Scientist: The target is an EF-hand domain-containing protein from Streptomycetaceae: MADIVETAARKVFDRYDLDGDGLVTAEEYRRVVAELEGSEITLEQAQELIDSLDTNGDRRMSFEEFWAAMNA

The starting antibody Fv, numbered sequentially along each chain, is: VH: QVQLVQSGAEVKKPGASVKVSCKAFGYKPKDAKIHWVRQAPGQGLEWVGWINPKSGETNYAQKFQGRVTMTRDTSISTAYMELSRLRSDDTAVYYCAREFLDFYFRFIWGQGTMVTVSS VL: DIQMTQSPSSVSASVGDRVTIACRASESVGYFLNWYQQRPGKAPQLLIYATVIFHSGVPSRFSGSGSGTDFTLTINSLQPEDFATYYCQQWYSNPLTFGGGTKLEIK

Structure prediction before any mutation:
Amino acid sequence: MADIVETAARKVFDRYDLDGDGLVTAEEYRRVVAELEGSEITLEQAQELIDSLDTNGDRRMSFEEFWAAMNA
Amino acid sequence: QVQLVQSGAEVKKPGASVKVSCKAFGYKPKDAKIHWVRQAPGQGLEWVGWINPKSGETNYAQKFQGRVTMTRDTSISTAYMELSRLRSDDTAVYYCAREFLDFYFRFIWGQGTMVTVSS
Amino acid sequence: DIQMTQSPSSVSASVGDRVTIACRASESVGYFLNWYQQRPGKAPQLLIYATVIFHSGVPSRFSGSGSGTDFTLTINSLQPEDFATYYCQQWYSNPLTFGGGTKLEIK
């Protein structure tokens, strides 16, 4: 059960981690959202979301930060 | 926590118009679309359209083109759906639903607004 | 567009029963599927997202499974408050689409 939940969360995270480096940037988030919704958000909006989850100040989101937000 | 609160029930005659409001509470003003979905008695969900609250861009289901107008007032975090030339088969509960600007494309729904169209 | 097909369209069951509701996508949607519960006279409420992740406050008798094209929502030990219509929703590709619903009647 816990393994499948983390697996699903990892698949969601990986959707946004376009270059596979383990860190989701605002530009990656913006691109995925634009592709899925057909409308664009601004880089500033994307950055605000990423910054809200970024705990180490590098303006990117790791899986650990993403997973922690889910469990909050 | 995010909440969407809709205007109250409406009773209208055929040919009239109705304007339903959807006010958002407890979330940051972000560029997440607000969808409008209706549900006739005993039926499933029928998508009416969406509005992007920041840009004002809209997208309407073809069935409603020419009869629906979606607008917003960002100063009071409120979206509107106006449906004109009402017919008896427009009788439904009208929901607004907001996508979270997050990672799961999930929806939070307003409580619904009953619109009854009767002679 | 990805079509979401739910079955059965309705089901009658007794309190304490185990009920399984199916959702099939016309093409693979991976894990990118959400479930909603709509009680009579109420708005739909998020139940499960990303196939298996519980929304806050969802009872443990609910579970989701599947991936790709075939998904199930299971309710173990059905309770009276579970009398509702259940919808799936994919978010693999634009436009986001919903299933036609499964009405669960308690009998």

Colleague: Every structure and outcome here is a computed prediction, not a measurement.

Scientist: True or false: light-chain Y31E, in CDR-L1, would cost the binder some binding.

Colleague: False; predicted binding is about the same, and the parent stays. The tyrosine rests against the target's helical I4, A8 and K11. Glutamate keeps only K11 but forms a salt bridge with it, which may offset the lost packing.

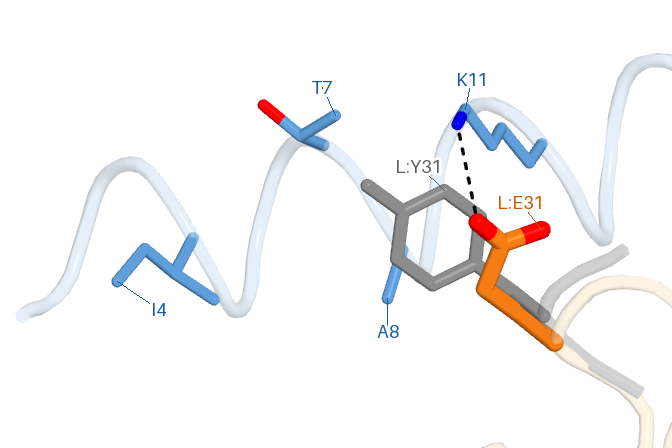
Light-chain Y31E beside target I4, T7, A8 and K11, with the old side chain gray, the new one orange and target residues blue. Here and below, any dashes link polar atoms that lie close in one sampled model; some don't hold up in repeat predictions, and the text doesn't count them.

Scientist: Does light-chain Y31Q make this a weaker binder?

Colleague: Yes, far weaker in the prediction, with no reliable pose. Glutamine presumably gives up the ring's packing without a salt bridge to compensate.

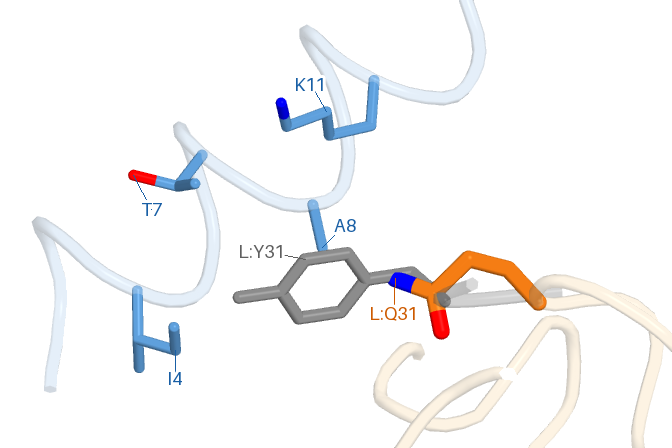
Light-chain Y31Q laid onto the parent's pose, near target I4, T7, A8 and K11.

Scientist: Would binding be better or worse after heavy-chain E99K, in CDR-H3?

Colleague: Much worse, as modelled. The glutamate sits near the target's E37, a like charge, so lysine looks attractive. Its placement is uncertain, but the result suggests that charge alone does not govern this site.

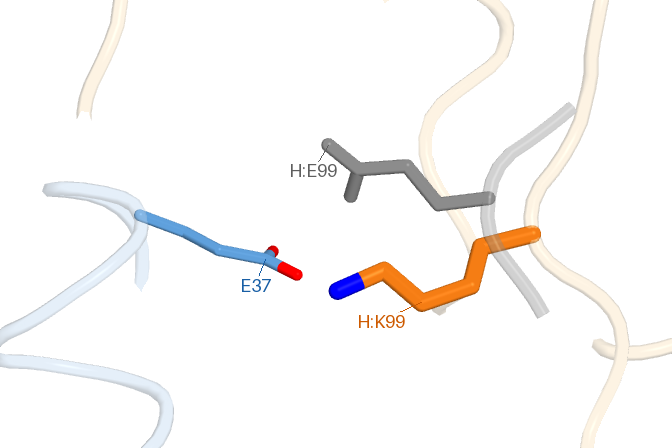
Heavy-chain E99K laid onto the parent's pose, near target E37.

Scientist: True or false: light-chain W91Y, in CDR-L3, would cost binding.

Colleague: True, predicted binding drops. Tryptophan lies against target V12, with a backbone hydrogen bond to R15. The variant's contacts are unclear, though a smaller ring may cover that valine less well.

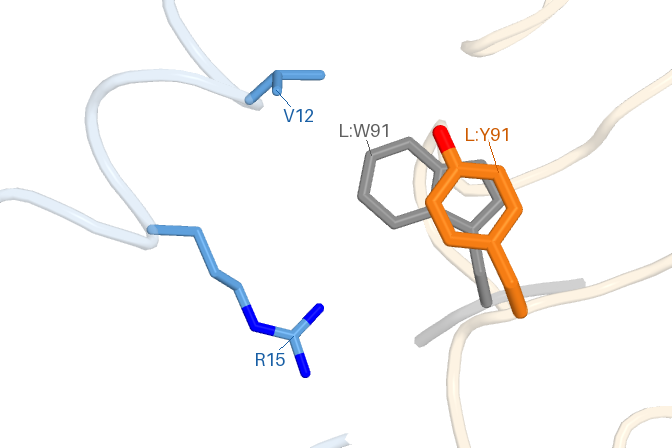
Light-chain W91Y with target V12 and R15.

Scientist: Does heavy-chain F105L, in CDR-H3, weaken the binder?

Colleague: Yes, it is expected to be much weaker. Phenylalanine lies across V33, L36 and E37 on a target helix. Leucine yields no dependable pose; although hydrophobic, it may lack the breadth for that surface.

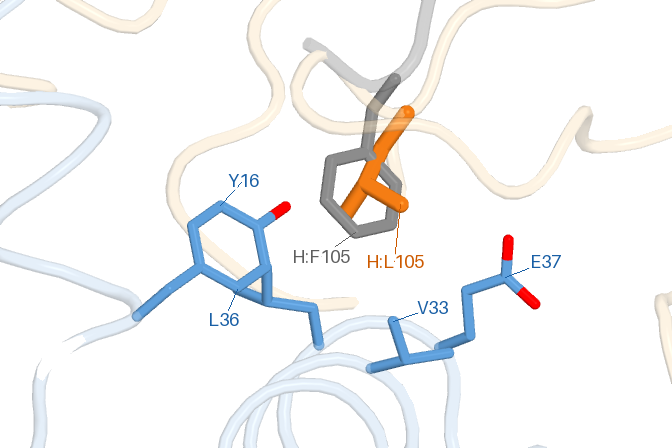
Heavy-chain F105L with target Y16, V33, L36 and E37.

Scientist: Better or worse after light-chain N94D, in CDR-L3?

Colleague: Far worse, by prediction. Asparagine touches target L36 and E37. The new arrangement is unresolved, but a negative charge beside that glutamate would plausibly be repelled.

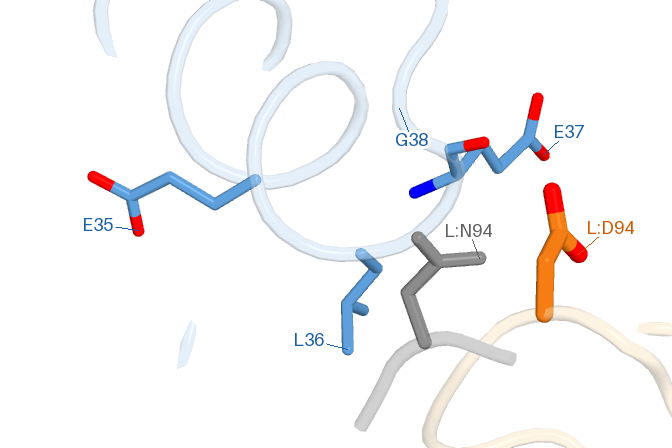
Light-chain N94D laid onto the parent's pose, near target E35, L36, E37 and G38.

Scientist: True or false: heavy-chain D102N, in CDR-H3, would lose some binding.

Colleague: True, modelled binding falls, and the pose is uncertain. The aspartate hydrogen-bonds to target Y29 through its backbone, which asparagine could also do, so the contacts don't explain the loss.

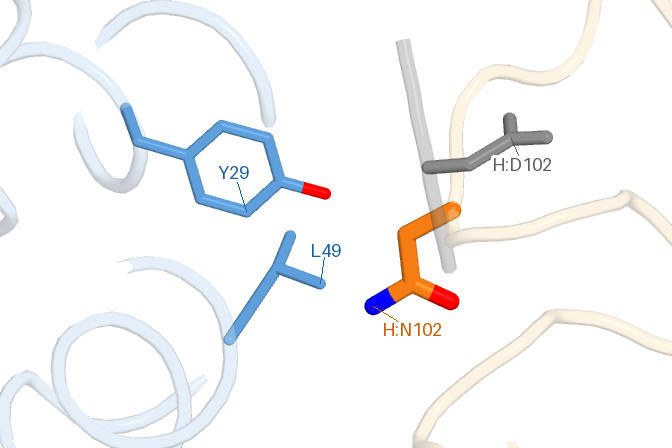
Heavy-chain D102N with target Y29 and L49.

Scientist: Does the neighbouring mutation, heavy-chain F103I, make a weaker binder?

Colleague: Yes, it is predicted to. Phenylalanine nestles among target Y16, Y29, L49, L53, M61 and F66, with a backbone hydrogen bond to Y16. Isoleucine cannot be placed reliably, but probably underfills this hydrophobic pocket.

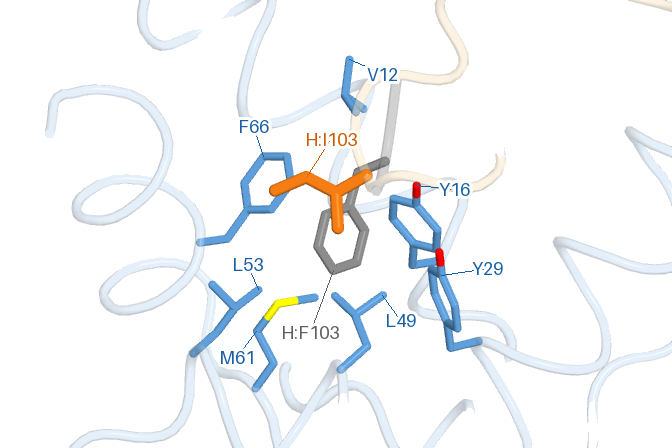
Heavy-chain F103I with target Y16, Y29, L49, L53, M61 and F66.

Scientist: Would it bind better or worse after heavy-chain F105N?

Colleague: Worse, as computed, with no clear pose. A small amide seems a poor substitute for the ring on target V33, L36 and E37. Yet leucine fares worse still, so hydrophobicity alone cannot explain the order.

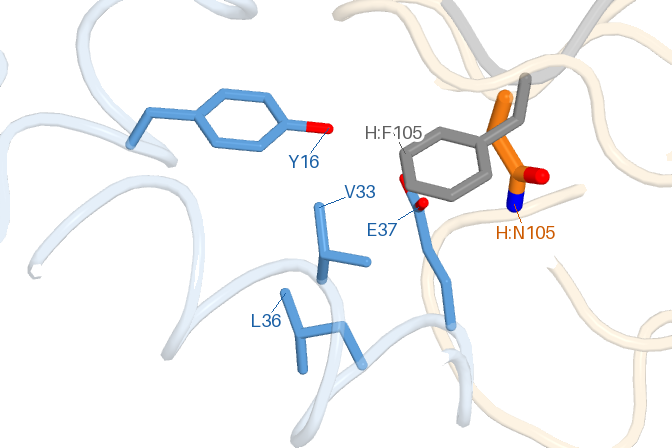
Heavy-chain F105N with target Y16, V33, L36 and E37.

Scientist: True or false: heavy-chain L101V, in CDR-H3, would cost binding.

Colleague: True, a loss is predicted. Leucine reaches both Y29 on a target helix and I41 on a target loop. The variant's geometry is doubtful, but valine may be too short to span them.

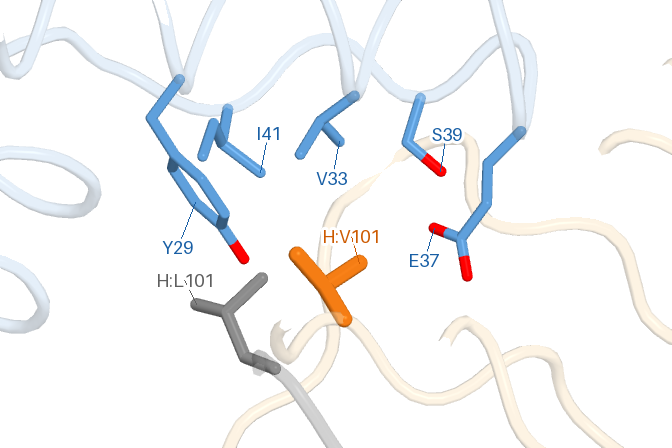
Heavy-chain L101V with target Y29, V33, E37, S39 and I41.

Scientist: Does light-chain V52I, in CDR-L2, weaken binding?

Colleague: Yes, predicted binding falls sharply, so the starting design is still the parent. Valine sits against target I4 and V5. An extra carbon might crowd that helix, though there is no trustworthy pose to confirm it.

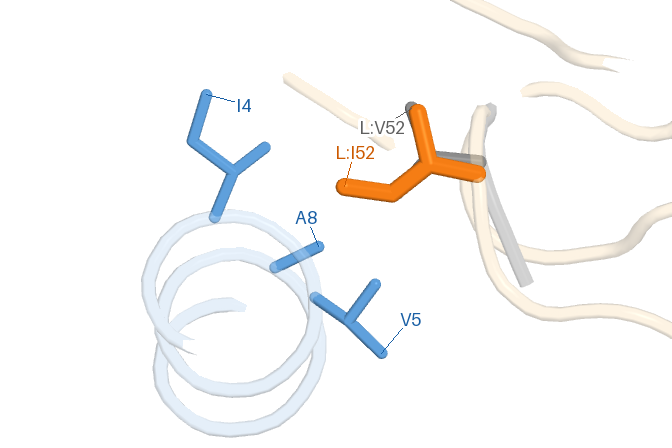
Light-chain V52I with target I4, V5 and A8.

Scientist: Better or worse after light-chain F32Q, in CDR-L1?

Colleague: Better, by prediction, and this becomes the parent. Phenylalanine leans on target K11, V12 and R15, whereas glutamine hydrogen-bonds to R15. A polar partner may suit this charged patch. The gain comes despite light-chain W91 losing its backbone bond to that arginine, and light-chain N94 its contact with target E37.

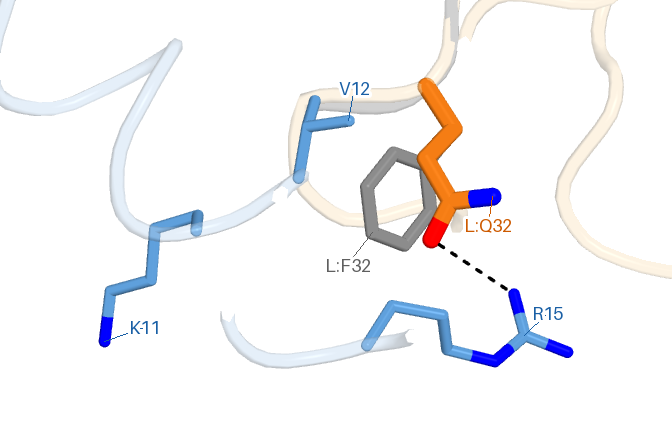
Light-chain F32Q with target K11, V12 and R15.

Scientist: True or false: light-chain Y31E would cost this new parent some binding.

Colleague: True, modelled binding declines, so tyrosine stays. Glutamate touches target A8 and K11 and again forms the salt bridge, but loses target I4. The same mutation is neutral in the first step; perhaps this ring matters more once its aromatic neighbour is gone.

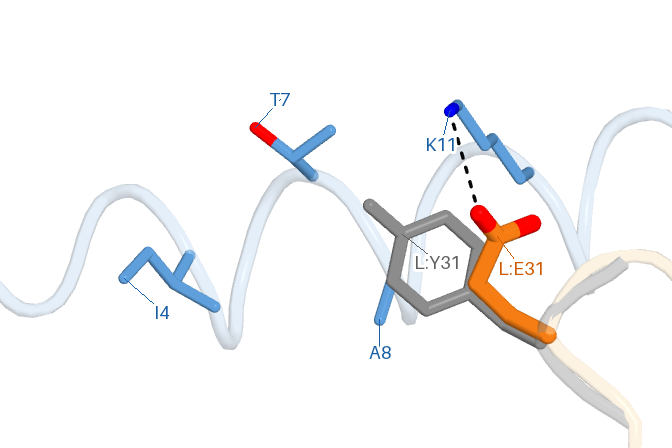
Light-chain Y31E with target I4, T7, A8 and K11.

Scientist: Does heavy-chain E99L make it a weaker binder?

Colleague: No, a stronger one is predicted, and the mutation is carried forward. Leucine removes the like charge near target E37 and settles against V33 and E37. Since lysine fares badly, uncharged packing seems to be what helps. Nearby, heavy-chain K28 gains a backbone hydrogen bond to target Q45 and a salt bridge with E48. Heavy-chain K33 trades its packing and hydrogen bond with target E37 for contact with G38.

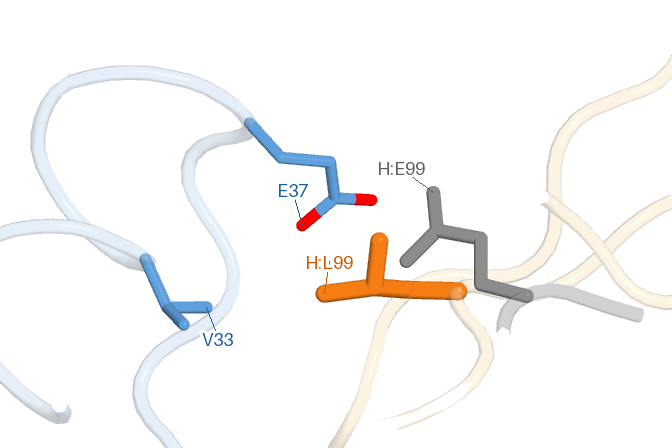
Heavy-chain E99L with target V33 and E37.

Scientist: Would it bind better or worse after heavy-chain P29F, in CDR-H1?

Colleague: Worse, as modelled, so the parent stays. Proline only grazes target I41 and Q45, and phenylalanine finds no lasting contact. Heavy-chain K28 loses its backbone bond to target Q45, heavy-chain D31 bonds there instead, and heavy-chain K33 rearranges its contacts. Proline may therefore serve by shaping the loop.

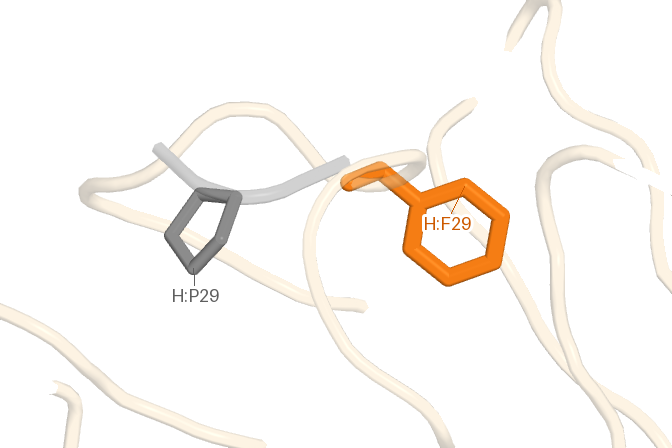
Heavy-chain P29F, with the parent laid onto the new pose and no target residue near enough to draw.

Scientist: Which design ranks highest overall?

Colleague: Light-chain F32Q + heavy-chain E99L, predicted to bind far better than the start, with moderate confidence in its interface: VH: QVQLVQSGAEVKKPGASVKVSCKAFGYKPKDAKIHWVRQAPGQGLEWVGWINPKSGETNYAQKFQGRVTMTRDTSISTAYMELSRLRSDDTAVYYCARLFLDFYFRFIWGQGTMVTVSS VL: DIQMTQSPSSVSASVGDRVTIACRASESVGYQLNWYQQRPGKAPQLLIYATVIFHSGVPSRFSGSGSGTDFTLTINSLQPEDFATYYCQQWYSNPLTFGGGTKLEIK

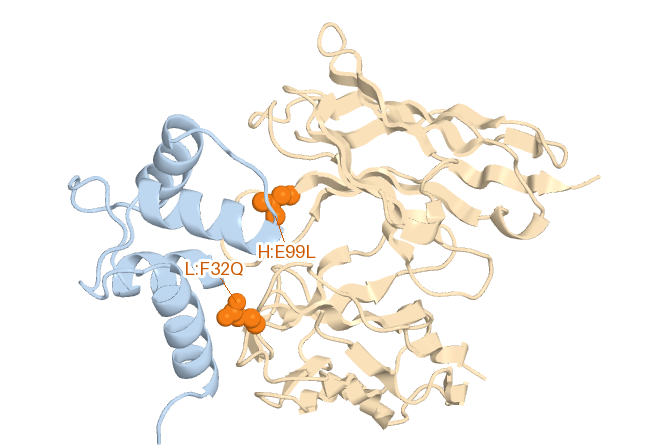
The whole final complex, target pale blue and binder pale orange, with light-chain Q32 and heavy-chain L99 as orange spheres.

Scientist: So what does this target want from a binder?

Colleague: The predictions favor a hydrophobic CDR-H3 core. Heavy-chain F103 fills the pocket around target Y16 and Y29, heavy-chain Y104 meets target V12 and F66, and heavy-chain L101 reaches target I41. Heavy-chain L99 and an aromatic F105 cover target V33 and E37.

On the light chain, they favor aromatic Y31 and W91 and a compact V52 along the target's first helix, with polar Q32 facing target R15.

They disfavor charge near target E37, whether either sign at heavy-chain 99 or an acid at light-chain 94. They also disfavor shrinking the core side chains, enlarging light-chain V52, and the replacements tried for heavy-chain P29 and D102, whose side chains seem to matter beyond their direct contacts.